# An antibody Fv against a Spo0A homolog

The binder covers a patch of helices and loops on the stage 0 sporulation protein A homolog from Eubacteriales, where charged side chains lie among exposed aromatic rings and leucines. Every structure and outcome here is computed, and none is measured.

Target sequence: MFNIVICDDEIALIKDLKELLNRYAADTGREFCLFEFHDGIELLENYQPDFDLIFLDIKMEKLGGLKTAEEIRKTDSTVGLFFLTSLSQYVWKGYEYGAINYLLKPMKYGRLKMELDRFFSRYQGREEP

Starting design: VH: EVKLEESGGGLVQPGGSMKLSCAASGFTFSDYSMNWVRQSPEKGLEWVAEISRKIGRIAIYYAESVKERFTILRDDSKSSVYLQMNSLRAEDTGIYYCSRQILKEDSGINFLLDVWGAGTTVTVSS VL: DIQMTQSPTSLSASVGETVTITCRTSENIENVLTWYQQKQGKSPQVLVYNANKLEDGVPSRFSGSGSGTQYSLKINSLQPEDFGTYYCQHSFSPTPTFGGGTKLEIK

Predicted structure:
Amino acid sequence: MFNIVICDDEIALIKDLKELLNRYAADTGREFCLFEFHDGIELLENYQPDFDLIFLDIKMEKLGGLKTAEEIRKTDSTVGLFFLTSLSQYVWKGYEYGAINYLLKPMKYGRLKMELDRFFSRYQGREEP
Amino acid sequence: EVKLEESGGGLVQPGGSMKLSCAASGFTFSDYSMNWVRQSPEKGLEWVAEISRKIGRIAIYYAESVKERFTILRDDSKSSVYLQMNSLRAEDTGIYYCSRQILKEDSGINFLLDVWGAGTTVTVSS
Amino acid sequence: DIQMTQSPTSLSASVGETVTITCRTSENIENVLTWYQQKQGKSPQVLVYNANKLEDGVPSRFSGSGSGTQYSLKINSLQPEDFGTYYCQHSFSPTPTFGGGTKLEIK
């Protein structure tokens, strides 16, 4: 069981990513617990140290994704982090903010699967607290 | 008060070296990315280099015109950023500013230079 | 690198007039553009960011506009303190280049 966060202020995008994650879980036999947040403040106020992977939209109202990532890294340097963006311009900032990689919108299953296969190949899980 | 104070400029011959320093006060230096920008009558403002704060990894960027000749460094314990300049050329002549970078996210994602020092003059002349 | 071309290189205008300075970019920078004002003998100060957002404390006679590869700074009802040089800069890539500057002389 892996705890996966989706943080995006657009409900349709959260729904789309959940469908892709559910497809990946079915294809690979993995089990996910999905957490949904609609802005960076909500994510930070409800942050749990057992989150394994966060999908974080860069452009959000209230607190944007780059500042949210900065706050997360003050207390959690190990959680996996993917930025969600419609623009490739922020790829060069990824490592500065501690992200593993980016997913370009609109999200495609092939790219998601490739990134998750790569993430989980190195991940030792924290299923059993 | 937020301040940046450059030093280390002067006259240097072509092919020479020089190290500029920038001392920061009035803010938490380790929370900010820092930049060097130079100015000449011919080119106006010209961005030179950036060194990031540490969030994930420290990132360093250079203008193509100075790449492999200049090195930007920071020392958070001294609240200071430095620019080591080697193999200096006449076109490196100008006023060198250090500046503090901030992120604006309220409509788009912009990095901008909100605090500047008064500058230090570098003259590369035989 | 993204090239930033400002025009005009210089201009003269009377107090009370309206002027427009332009910045053209070699590729779409998606409004990731900052305008700076530099008064004689001083370091630059931010006026506008994200092409059209006014920095706090900047008079409302300044406004920015544009998109894609074409951006403008407009100064309505020029005041004597508006004299100086204006620069655009993008922060769309790792190499955030400046435009060449526009010197505004008030007559």

Numbering is sequential along each chain. Binder residues are marked VH or VL, and unmarked residues belong to the target. The starting design is the first lead.

## Step 1

The replacements are glycine in place of VH Ser52, tyrosine in place of VH Phe111 and glutamine in place of VL Ser93. The originals touch Glu96, Lys93 and, faintly, Trp92, respectively. If these changes are made, predicted binding is far worse. No reliable pose emerges to explain why.

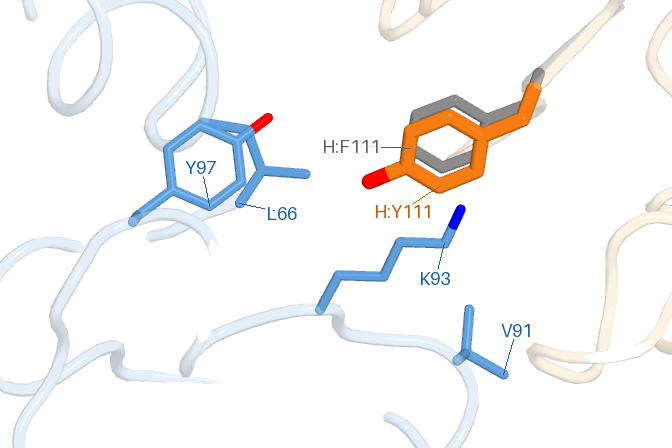
Tyrosine (orange) in place of VH Phe111 (gray), with target Leu66, Lys93 and Tyr97 (blue). Throughout, dashed lines are the polar contacts of just the one model drawn; some don't hold up in repeat predictions, and the text doesn't count them.

## Step 2

Lysine goes in place of VH Arg53, which salt-bridges Glu70 and hydrogen-bonds Tyr97, and threonine in place of VL Ser93, which grazes Trp92. The computed outcome is a gain, and this becomes the current lead.

Lysine keeps the salt bridge and threonine still grazes Trp92. The Tyr97 bond disappears, as does one from VH Tyr61 to the Trp92 backbone, so the contacts do not explain the gain.

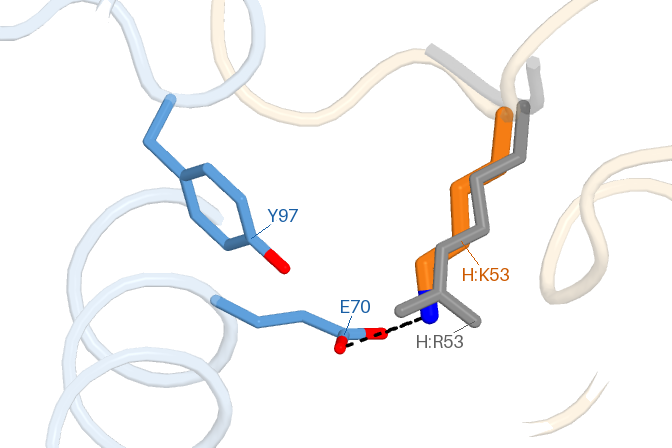
Lysine in place of VH Arg53, with Glu70 and Tyr97.

## Step 3

This step puts proline in place of VH Ala59, valine in place of VH Leu103 and leucine in place of VL Phe92. The old alanine meets Glu96, the leucine Leu66 and Lys67, and the phenylalanine Gln89. Built from the current lead, the variant is predicted to be much the weaker binder. Its pose is uncertain, though proline may strain CDR-H2.

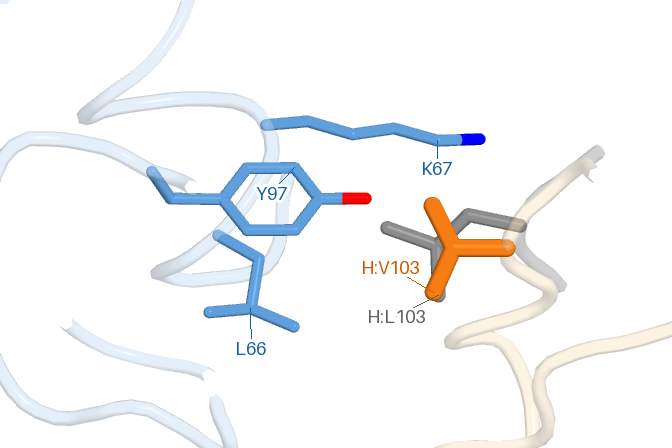
Valine in place of VH Leu103, with Leu66, Lys67 and Tyr97.

## Step 4

Arginine returns in place of VH Lys53, the partner of Glu70, with aspartate in place of VL Ser91, which has no steady contact. The variant is expected to bind less strongly than the current lead.

The salt bridge persists and aspartate brushes Trp92. VH Tyr61 regains its bond, but CDR-H3 loses hydrogen bonds to Leu66 and Lys67, which may matter more.

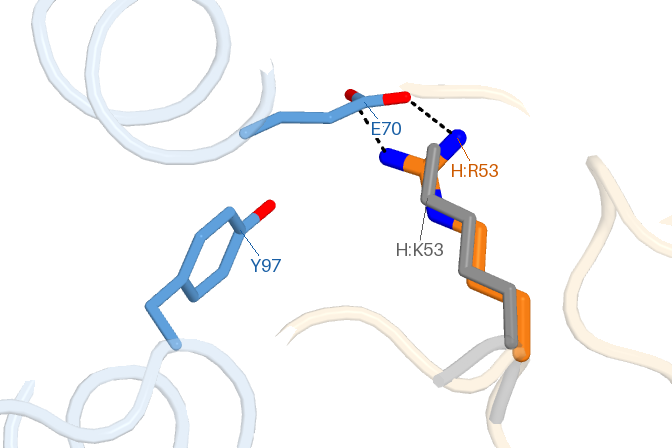
Arginine in place of VH Lys53, with Glu70 and Tyr97.

## Step 5

Asparagine goes in place of VH Glu50, near the like-charged Glu96; threonine in place of VL Glu30, against Leu87; and leucine in place of VL Thr93, grazing Trp92. With these changes, the binder is predicted to bind worse.

Asparagine finds no steady partner, threonine only skims Gln89, and leucine still grazes Trp92. Losing the Leu87 contact may outweigh any relief of repulsion.

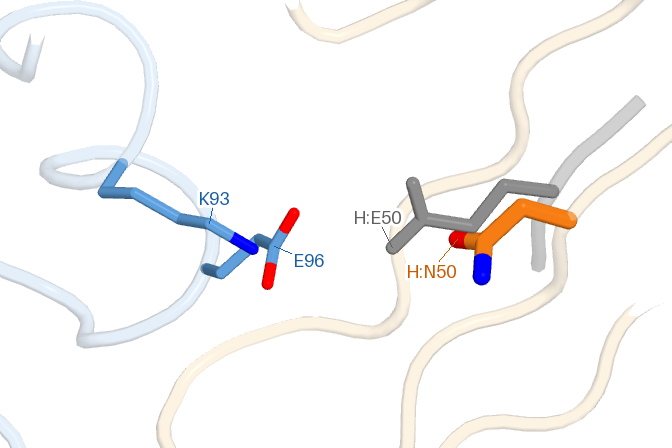
Asparagine in place of VH Glu50, with Lys93 and Glu96.

## Step 6

Isoleucine goes in place of VH Glu105, which hydrogen-bonds the Gly64 and Leu66 backbone. Serine goes in place of both VL Thr93 and VL Pro94, beside Trp92. Against the current lead, the modelled outcome is a large loss.

Both serines contact Trp92, but isoleucine only brushes Ile58 and Leu66, and VH Leu103 releases Lys67. A hydrocarbon side chain cannot accept hydrogen bonds, which probably contributes.

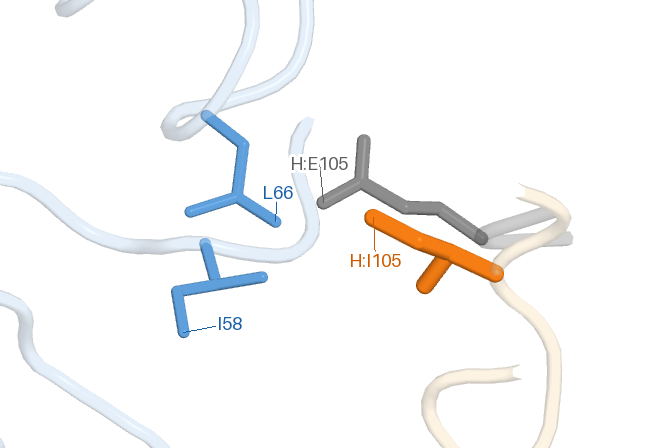
Isoleucine in place of VH Glu105, with Ile58 and Leu66, the old binder overlaid on the new pose.

## Step 7

Valine goes in place of VH Ile55, which rests against Glu70, Arg73 and Tyr97; glycine in place of VH Phe111, against Lys93; and tyrosine in place of VL Phe92, against Gln89. The resulting variant is computed to be a far weaker binder. No dependable pose is found, so lost hydrophobic bulk is only a possible cause.

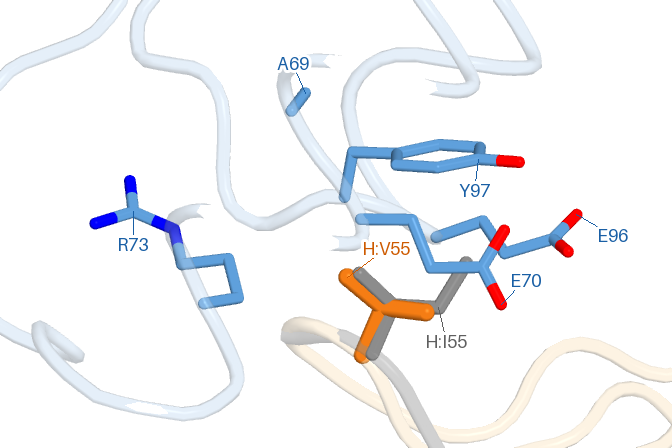
Valine in place of VH Ile55, with Glu70, Arg73 and Tyr97.

## Step 8

Arginine goes in place of VH Asp31, which skims Glu70; leucine in place of VH Gly56, backbone-bonded to Glu96; and serine in place of VH Leu103, against Leu66 and Lys67. The variant is predicted to bind less strongly than the current lead.

Leucine keeps the backbone bond and reaches Arg73, Ser77 and Tyr97, while arginine and serine make no lasting contact. The pose shifts and VH Glu105 loses its hydrogen bonds. Added bulk in CDR-H2, reduced bulk in CDR-H3, or both may move the binder.

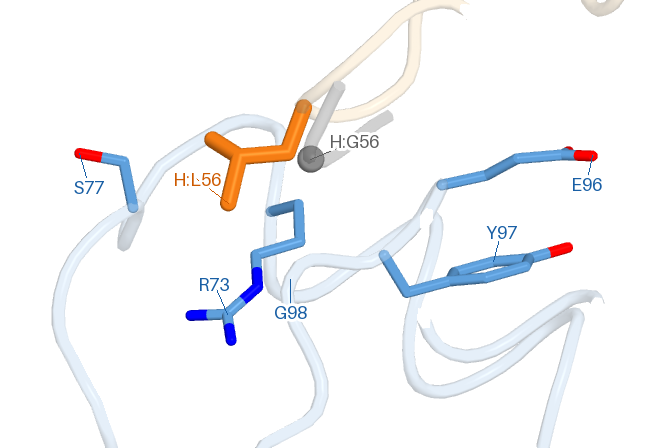
Leucine in place of VH Gly56, with Arg73, Ser77, Glu96 and Tyr97.

## Step 9

Glutamate goes in place of VH Ile55, against Glu70, Arg73 and Tyr97. Tyrosine in place of VH Gln101 and tryptophan in place of VL Thr93 alter residues that graze Lys93 and Trp92, respectively. If all three are made, expected binding is far worse. The pose is unresolved; repulsion from Glu70 and crowding by the rings are both plausible.

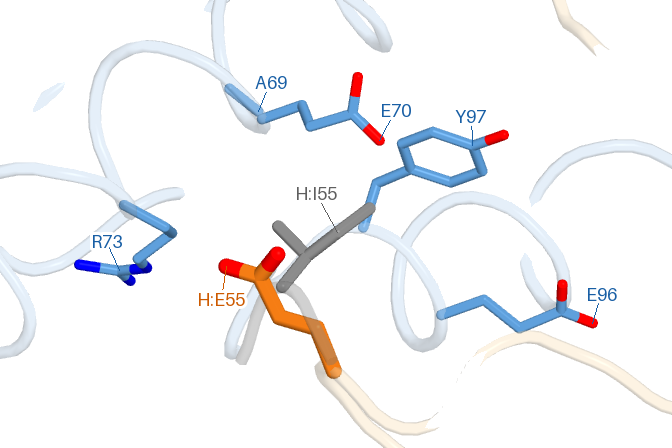
Glutamate in place of VH Ile55, with Glu70, Arg73 and Tyr97.

## Step 10

Asparagine goes in place of VH Arg57, which lies against Tyr95 and pairs backbones with Glu96, and tyrosine in place of VL Glu30, against Leu87. The predicted outcome is a gain, and both replacements join the current lead.

Asparagine keeps those contacts and adds a hydrogen bond to the Tyr95 backbone. Tyrosine offers Leu87 a ring instead of an acid. Either change could account for the gain.

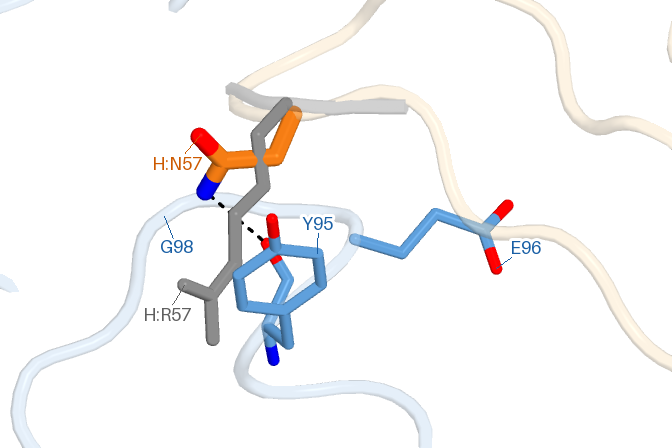
Asparagine in place of VH Arg57, with Tyr95, Glu96 and Gly98.

## Step 11

Tyrosine goes in place of VH Ser33, which brushes Glu96, and arginine in place of VH Asn57, bonded to Tyr95 and Glu96. Compared with the current lead, this is modelled as much the weaker binder.

Tyrosine hydrogen-bonds Glu96 and touches Tyr97, but VH Ser52 loses Glu96, and arginine pairs backbones with Tyr95 instead of Glu96. The new ring may unsettle CDR-H2, though its effect is not isolated.

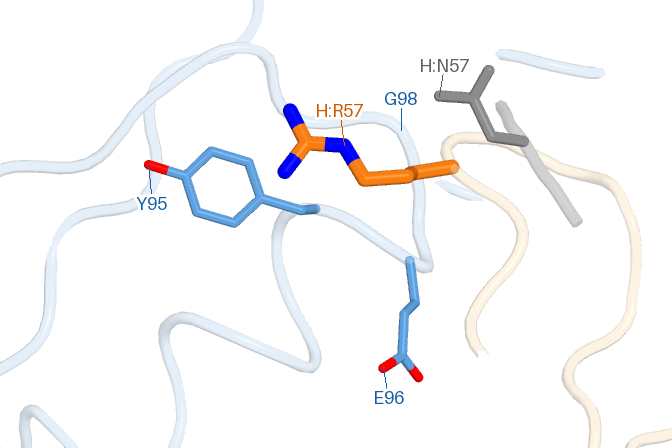
Arginine in place of VH Asn57, with Tyr95, Glu96 and Gly98.

## Step 12

Leucine goes in place of VH Phe29, which lacks steady contact; alanine in place of VH Gly56, backbone-bonded to Glu96; and threonine in place of VH Ile109, against Ile58 and Tyr90. The variant is predicted to bind more strongly and becomes the current lead.

Leucine remains out of contact. Alanine keeps the bond and meets Tyr97, while threonine touches Leu66 and hydrogen-bonds Tyr90. VH Ser107 reaches Glu61 as VH Leu103 loses its packing. The added methyl and hydroxyl may improve the fit without crowding.

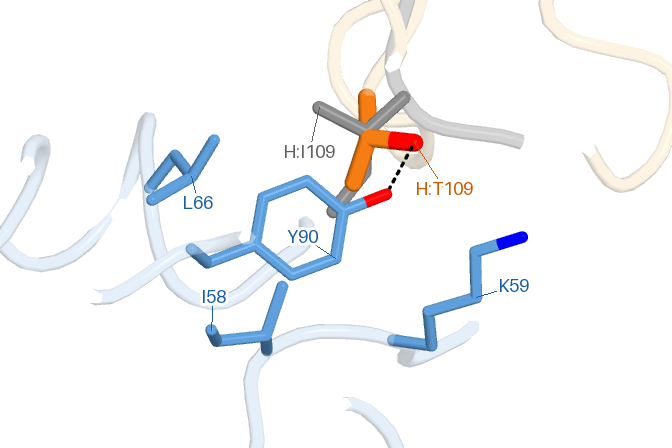
Threonine in place of VH Ile109, with Ile58, Leu66 and Tyr90.

## Step 13

Tyrosine goes in place of both VL Phe92, now against Leu87 and Gln89, and VL Pro94, against Trp92. With this pair, the binder is expected to bind worse.

VL Tyr92 moves to Tyr90, while VL Tyr94 stays on Trp92. Leaving Leu87 and Gln89, or losing proline's rigidity, may be the cost.

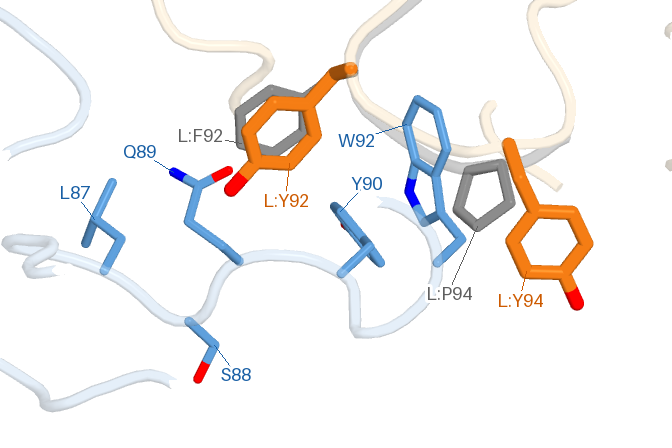
Tyrosines in place of VL Phe92 and VL Pro94, with Leu87, Gln89, Tyr90 and Trp92.

## Step 14

Glutamine goes in place of VH Asp106, which touches Leu63 and Lys67 and pairs backbones with Gly64, and leucine in place of VL Pro94, against Trp92. Relative to the current lead, the computed outcome is a loss.

Leucine retains Trp92, and glutamine gives up only Lys67. VH Glu50 gains a salt bridge to Lys93, but VH Tyr61 loses its Trp92 bond. Removing an acid near Lys67 or loosening CDR-L3 could be responsible.

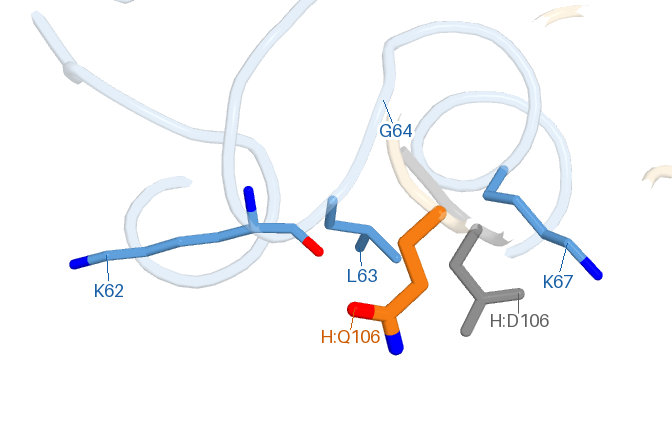
Glutamine in place of VH Asp106, with Leu63, Gly64 and Lys67.

## Step 15

Leucine goes in place of VL Phe92, against Leu87 and Gln89, and alanine in place of VL Pro94, against Trp92. Built from the current lead, the variant is predicted to be the weaker binder by far.

Neither new residue holds a contact, and the pose shifts. These smaller side chains probably leave this edge poorly anchored.

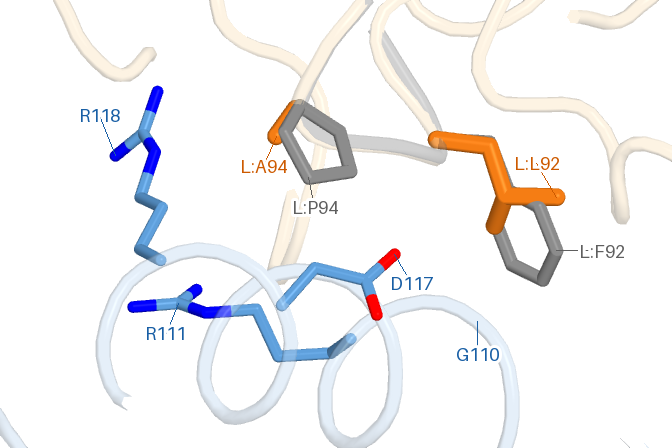
Leucine in place of VL Phe92 and alanine in place of VL Pro94, with target Gly110, Arg111, Asp117 and Arg118, the old binder overlaid on the new pose.

## The resulting design

The best design comes from step 12 and also carries the replacements of steps 2 and 10. It is predicted to bind far better than the start, with a confidently modelled interface.

Final design: VH: EVKLEESGGGLVQPGGSMKLSCAASGFTLSDYSMNWVRQSPEKGLEWVAEISKKIANIAIYYAESVKERFTILRDDSKSSVYLQMNSLRAEDTGIYYCSRQILKEDSGTNFLLDVWGAGTTVTVSS VL: DIQMTQSPTSLSASVGETVTITCRTSENIYNVLTWYQQKQGKSPQVLVYNANKLEDGVPSRFSGSGSGTQYSLKINSLQPEDFGTYYCQHSFTPTPTFGGGTKLEIK

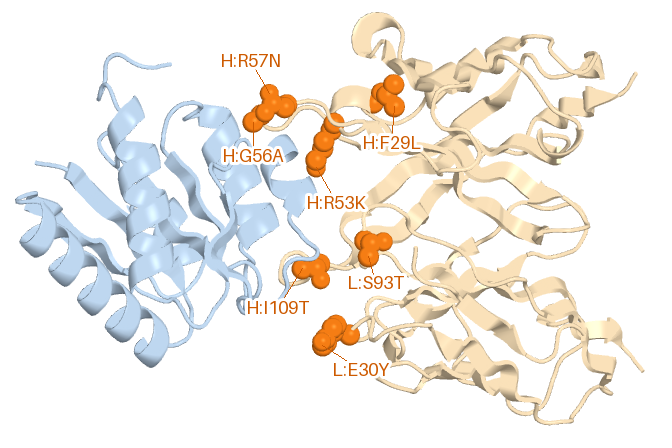
The final complex, with the target pale blue, the binder pale orange and side chains that differ from the start as orange spheres.

## What this target wants

The predictions favor a CDR-H2 fitted closely to Tyr95, Glu96 and Tyr97. Small VH Ser52, VH Ala56 and VH Ala59 line this stretch, alongside hydrophobic VH Ile55 and hydrogen-bonding VH Asn57. VH Lys53 supplies a positive charge for Glu70.

In CDR-H3, they favor acidic VH Asp106 near Lys67, the VH Thr109 hydroxyl for Tyr90, and the VH Phe111 ring against Leu66 and Lys93. Aromatic VL Tyr30 and VL Phe92 cover Leu87, while rigid VL Pro94 and framework VH Tyr61 hold Trp92.

Because replacements come in groups, each preference is an inference. The predictions argue against shrinking the hydrophobic anchors at VH Ile55, VH Phe111 and VL Phe92, replacing VL Pro94, crowding Glu96, or giving up backbone hydrogen bonds around Gly64.